User: The target is a CdiI immunity protein domain-containing protein from Planctomycetota. How does the starting minibinder sit on it?

Target: MDLKDYCSQRWPQLYEFSHYFNEDVNELFGSTEGAIGAFLSNSSPEHVERVLNELEEYLVFSREYLSKHPEANDDYLYDSMAFNYIPSAEGYTAIGWLEHVRERFRDYLARTQGQGQ

Starting design: SDYSDEDKEELREEARKKFREALERIEKANLSSPLLSVYVEKAKELIESNKIDDLKDAKRVLKLIKYIIEFLEMMQALKKEENQ

This is the structural model for those sequences.
Amino acid sequence: MDLKDYCSQRWPQLYEFSHYFNEDVNELFGSTEGAIGAFLSNSSPEHVERVLNELEEYLVFSREYLSKHPEANDDYLYDSMAFNYIPSAEGYTAIGWLEHVRERFRDYLARTQGQGQ
Amino acid sequence: SDYSDEDKEELREEARKKFREALERIEKANLSSPLLSVYVEKAKELIESNKIDDLKDAKRVLKLIKYIIEFLEMMQALKKEENQ
């Protein structure tokens, strides 16, 4: 089973989220940051939380994979999960960008759950 | 050089027809997603605002419809695998 098949089957809700990052992301959402924001603004906190849980597991897998394949950094997000995104173009490593997405999700949940409580 | 009123209306009718067909497929699939909603609302905005004046505008709307169909097919494939 190739890397994309494995990851997309293991983390299907994260795979759905990755489709926000296509060749037209700037036209559709203004920027990569805009695409993250669009997902958050259009998703329930419960859905964001489910994707975050998958992202945490994917991060554990990704750190191990990239420790053994550091040369794959810019191709990894596409080859494993279909994110059409080159992290080094914005000064990120692949892991660094995934951690940034995680923090965006955590900040959102803290704001919405704190207000709802 | 620019499109005639008749040519513009032909482009608009084709976009409306394709969009209607996509909405019917969404209804039959009984699936929903925030991203699918984004594509649908953007396509709807362009079609209802009557801002399809040339082939470039029509291609933009048809590309949004293509994203709707491709994403719906991905969701259906994931759902089918989950049930097996």

Expert: It uses mainly its second and third helices. On the second, L35 lies against target H19 and Y20, V38 against F29, and K42 against L28. On the third, R60 and K63 pair with the target's acidic E23, D24 and E27, while F71 and M74 cover the helix around E16. All structures and outcomes here are computed, not measured.

User: What happens with P34->Q/L64->H?

Expert: The modelled interface improves, and this becomes the working design. In the second helix, P34 only rested against target N42; glutamine hydrogen-bonds to Y20, S43 and the N42 backbone, and reaches H47. In the third, L64 grazed target L28, whereas histidine hydrogen-bonds to N22 and D24. Both plausibly satisfy polar partners, but they arrive together and the pose shifts, so neither earns sole credit.

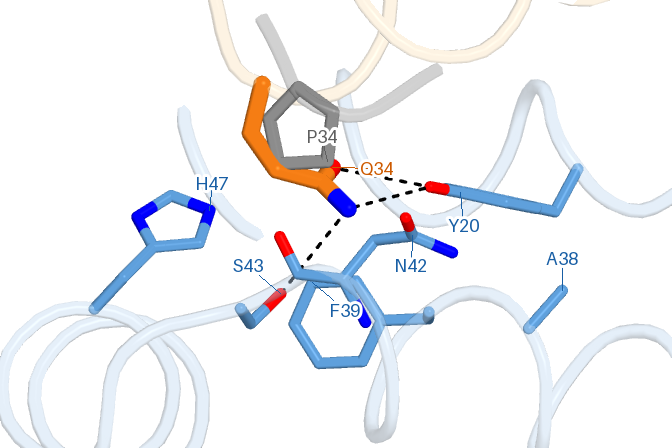
P34->Q, with the old side chain gray, the new one orange, and target residues including Y20, N42 and S43 blue. Each close-up shows one of several predicted models, with close polar atoms joined by dashes; a bond that most other predictions lack is treated as absent in the text.

User: And L35->W?

Expert: The predicted effect is strongly negative. Leucine, in the second helix, fits against target E16, H19 and Y20; with tryptophan, the binder has no reliable placement. The large ring probably lacks room.

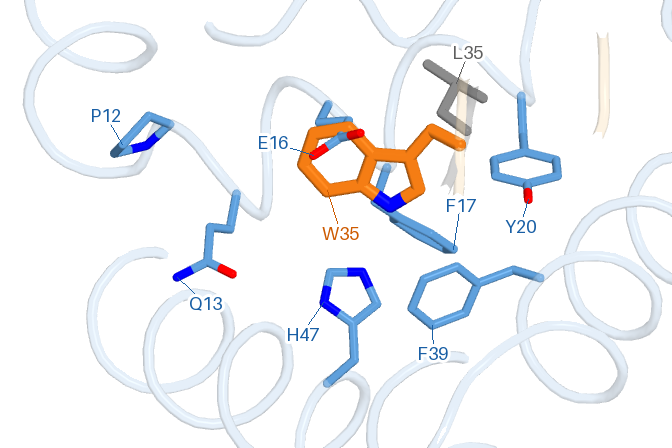
L35->W overlaid on the earlier pose, with target E16, F17 and Y20.

User: What about D57->G?

Expert: Computed binding goes down. D57, in the third helix, only brushed target E27 and L28, and glycine keeps no consistent contact. Farther away, binder Q34 loses its hydrogen bonds to Y20, N42 and S43. Glycine may loosen the helix, though the local contacts don't explain that distant loss.

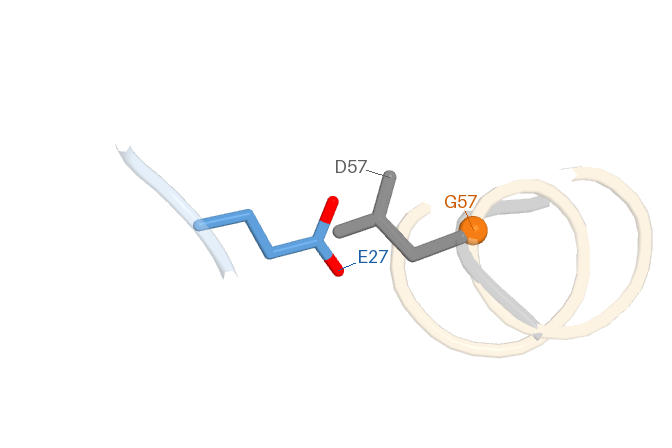
D57->G near target E27, with the old binder overlaid on the new pose.

User: How does L35->A do?

Expert: It is predicted to bind more tightly and is carried forward. Alanine gives up leucine's contacts with target H19 and Y20 but stays against E16, now with a backbone hydrogen bond. Binder V61 also gains contact with L28, and I68 with H19. Considering the tryptophan result too, a small side chain seems to let the helices settle closer.

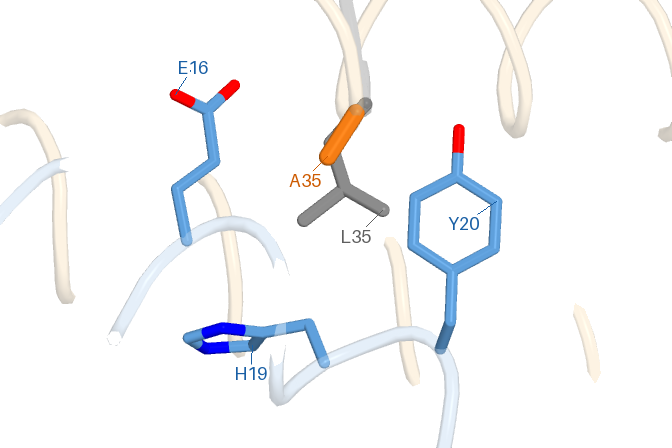
L35->A with target E16, H19 and Y20.

User: What does Y39->F/K42->G do?

Expert: It is predicted to destabilize the complex severely, leaving no dependable pose. Both sit in the second helix. Y39 hydrogen-bonded to target N22 and the H19 backbone and touched F29; K42 lay along L28 and bonded to its backbone. The replacements remove the tyrosine hydroxyl and the whole lysine side chain, and either loss could matter.

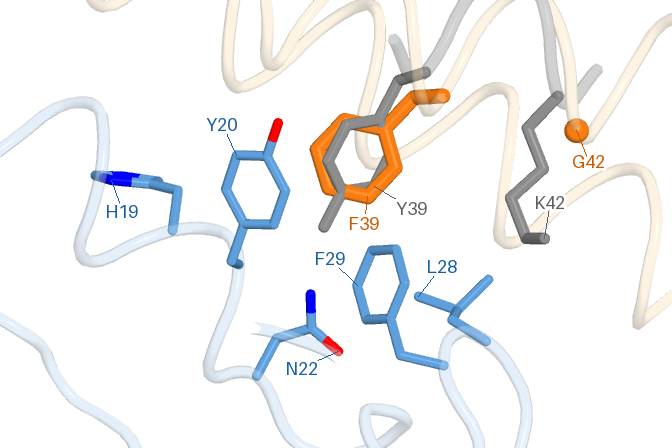
Y39->F/K42->G with target H19, N22, L28 and F29.

User: And R60->Y/I68->S?

Expert: Computed binding drops sharply, and the binder's position becomes uncertain. On the third helix, R60 formed a salt bridge with target D24, and I68 leaned on H19. Tyrosine lacks the charge and serine the nonpolar bulk, but their effects can't be separated.

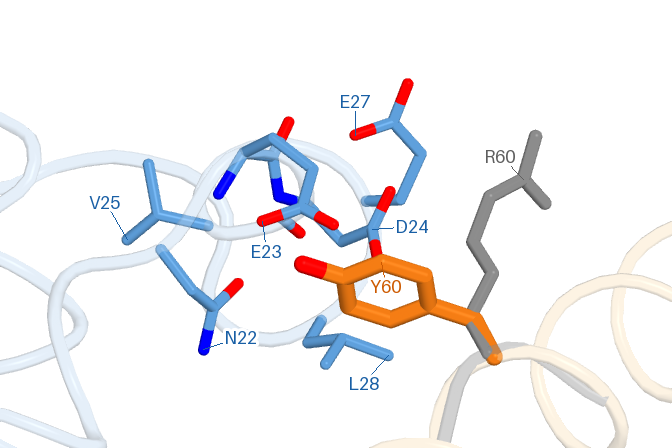
R60->Y overlaid on the earlier pose, with target D24, E27 and L28.

User: How about V38->M/L78->M?

Expert: The modelled interface deteriorates badly, with no convincing arrangement. V38 in the second helix touched target N42, and L78 in the third touched Q9. Methionine is also nonpolar, so its longer, flexible shape may be the trouble at one or both sites.

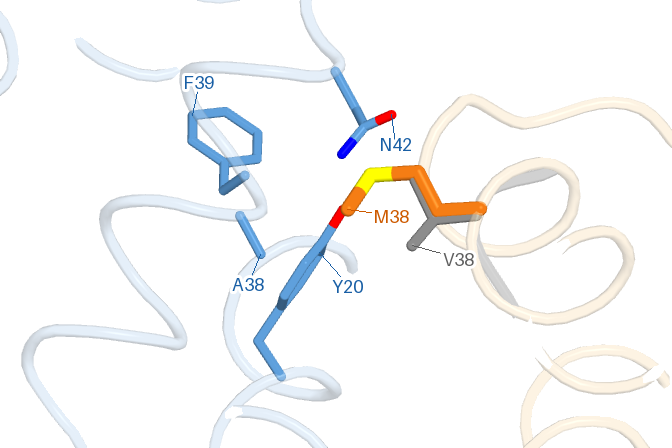
V38->M overlaid on the earlier pose, with target Y20, F39 and N42.

User: What comes of Y67->R?

Expert: Computed binding goes up substantially, making this candidate the working design. In the third helix, tyrosine had only a glancing contact with target H19. Arginine forms a salt bridge with E23, so the gain likely comes from a long, positive side chain reaching the target's acidic loop.

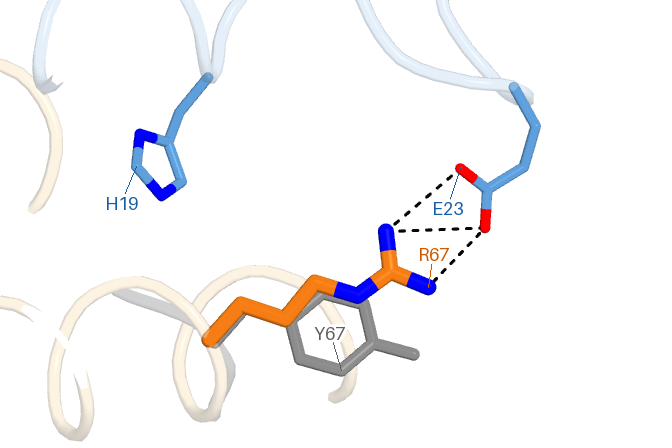
Y67->R with target H19 and E23.

User: And S33->R/H64->Q?

Expert: The pair is predicted to bind far more weakly, and no trustworthy pose emerges. S33, in the loop before the second helix, hydrogen-bonded to target E16, while H64 bonded to N22 and D24. Arginine may be too large, or glutamine may miss the ring's bonding geometry; the candidate can't distinguish these.

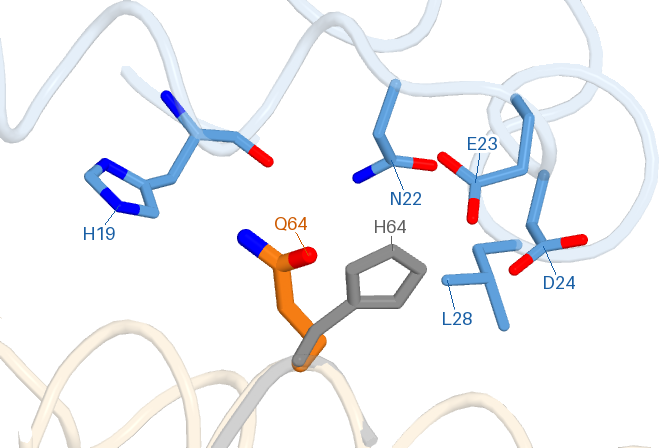
H64->Q overlaid on the earlier pose, with target N22, E23 and D24.

User: What about Y39->D?

Expert: The predicted effect is heavily negative, with the binding mode unresolved. Tyrosine spanned target H19, N22 and F29. Aspartate is much shorter and brings negative charge to an already acidic face, probably a poor match beside nonpolar F29 as well.

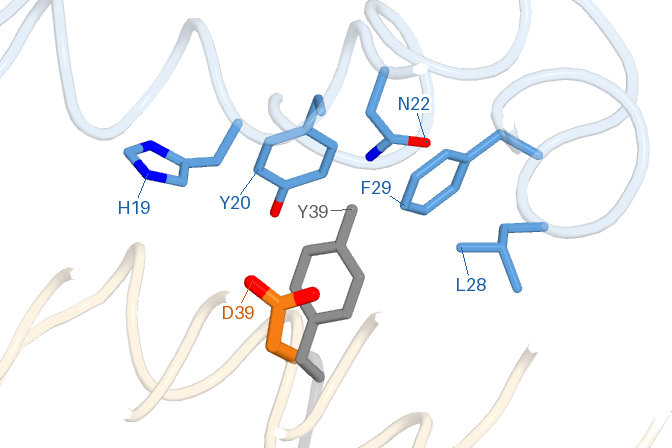
Y39->D overlaid on the earlier pose, with target H19, N22 and F29.

User: How does F71->L fare?

Expert: Computed binding falls steeply. The third-helix phenylalanine rested on target P12 and Y15; leucine keeps Y15 but exchanges P12 for E16. A broad aromatic ring presumably covers the proline and tyrosine better than a branched chain does.

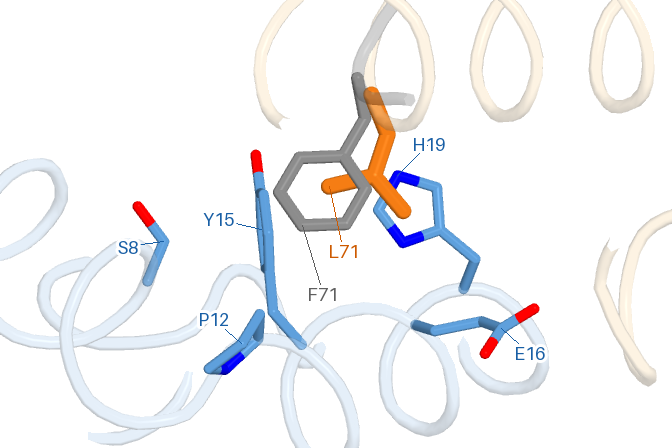
F71->L with target P12, Y15 and E16.

User: And Q34->Y?

Expert: It is predicted to bind more weakly. Tyrosine touches target S43 and H47 and hydrogen-bonds to S44, but loses glutamine's bonds to Y20, S43 and the backbones of F39 and N42. The amide, both donor and acceptor, appears to fit this polar niche better.

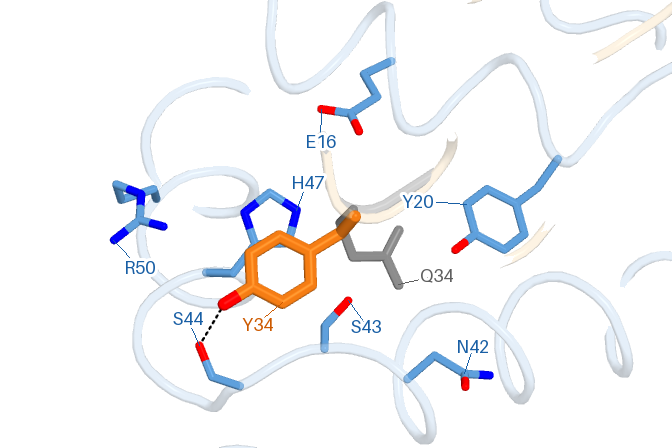
Q34->Y with target Y20, S43, S44 and H47.

User: What happens with V61->F/R67->L?

Expert: The modelled interface deteriorates greatly, and the binder finds no credible position. Leucine cannot make R67's salt bridge with target E23, and phenylalanine may crowd L28, where V61 of the third helix sat. Either could be responsible.

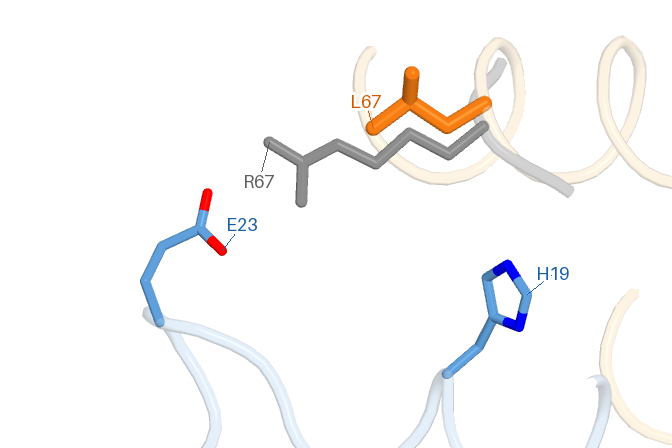
R67->L overlaid on the earlier pose, with target H19 and E23.

User: What does Y39->R do?

Expert: It is predicted to destabilize the complex considerably. Arginine bonds to target H19 and forms a salt bridge with E23, but tyrosine's contacts with N22 and F29 disappear. The pose shifts, and binder Q34 loses its bond to Y20. The new charge pair apparently doesn't repay the disturbed fit.

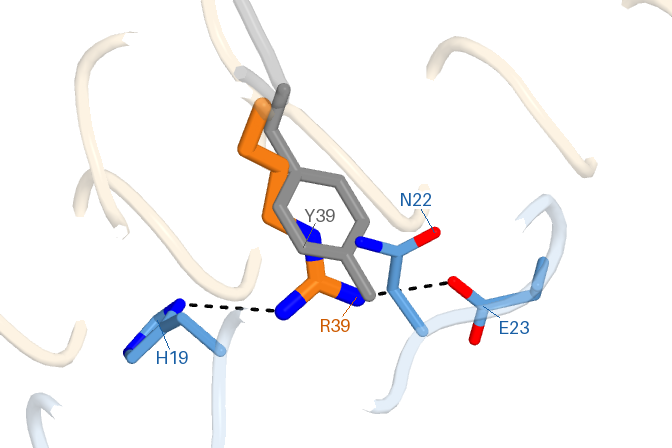
Y39->R with target H19, N22 and E23, the old binder overlaid on the new pose.

User: And Y39->L/D57->L?

Expert: The predicted effect is positive, and both replacements enter the working design. L39 loses tyrosine's hydrogen bonds and only skims target H19, N22, L28 and F29. L57 lies against D24, E27 and L28, where aspartate made little contact. Binder A35 trades E16 for Y20. Removing a negative charge beside acidic residues while adding nonpolar contact could explain the gain, though neither replacement appears alone.

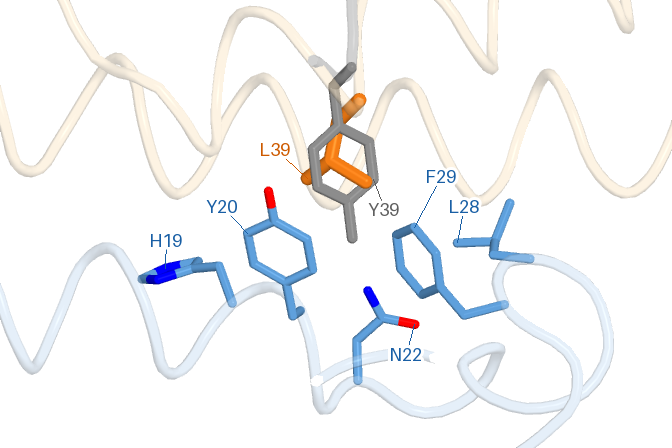
Y39->L with target H19, N22, L28 and F29.

User: How about Q34->S/H64->F?

Expert: Computed binding goes down a long way. Of glutamine's hydrogen bonds, serine keeps only that to the target N42 backbone. Phenylalanine touches H19 and N22 but cannot make histidine's bonds to N22 and D24. The pose shifts, and binder V38 leaves Y20 and F29. Lost polar anchoring at either site is a plausible cause.

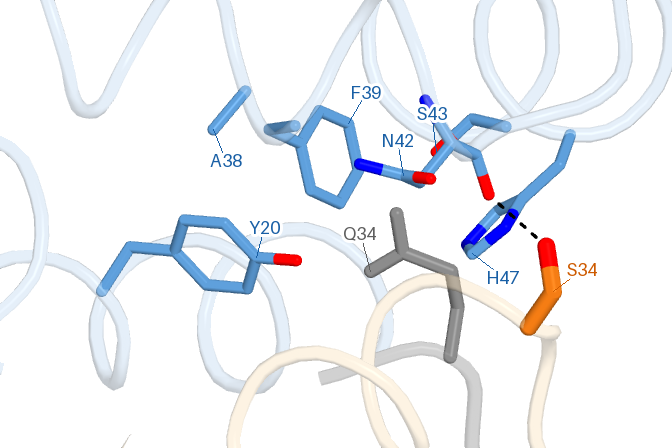
Q34->S with target Y20, N42, S43 and H47.

User: Which design comes out best overall?

Expert: The one carrying P34->Q/L35->A/Y39->L/D57->L/L64->H/Y67->R. It is predicted to bind far more tightly than the start, with a confidently modelled interface.

Final design: SDYSDEDKEELREEARKKFREALERIEKANLSSQALSVLVEKAKELIESNKIDDLKLAKRVLKHIKRIIEFLEMMQALKKEENQ

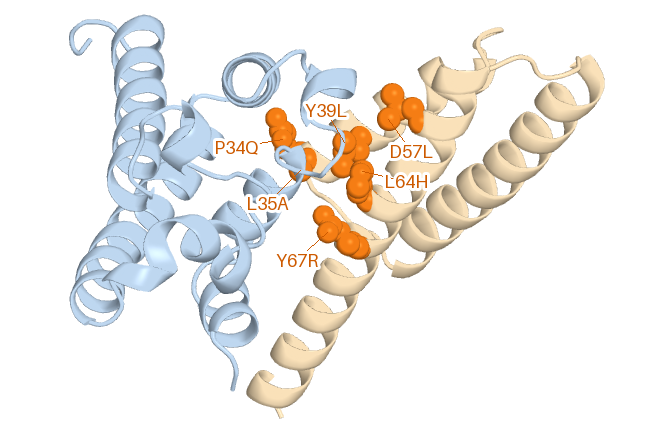
The final complex, with the target pale blue, the binder pale orange, and side chains that differ from the start as orange spheres.

User: So what does this target want from a binder?

Expert: The predictions favor polar anchors around closely fitted nonpolar contacts. Binder position 34 suits glutamine, bonding to target Y20, S43 and nearby backbone, and 64 suits histidine, bonding to N22 and D24. Arginines at 60 and 67 complement the acidic stretch from E23 to E27, although R67's salt bridge is not among the final model's contacts.

Position 35 does best small, and 71 aromatic, against target P12 and Y15. Binder V38 covers Y20 and F29, while K42, L57 and V61 surround L28; support for these comes from contacts and paired replacements. Position 39 accepts tyrosine, or leucine when accompanied by L57.

The predictions argue against bulk at 35, either charge at 39, glycine at 57, tyrosine at 34 and leucine at 71, and against gaining a salt bridge at the cost of the surrounding fit.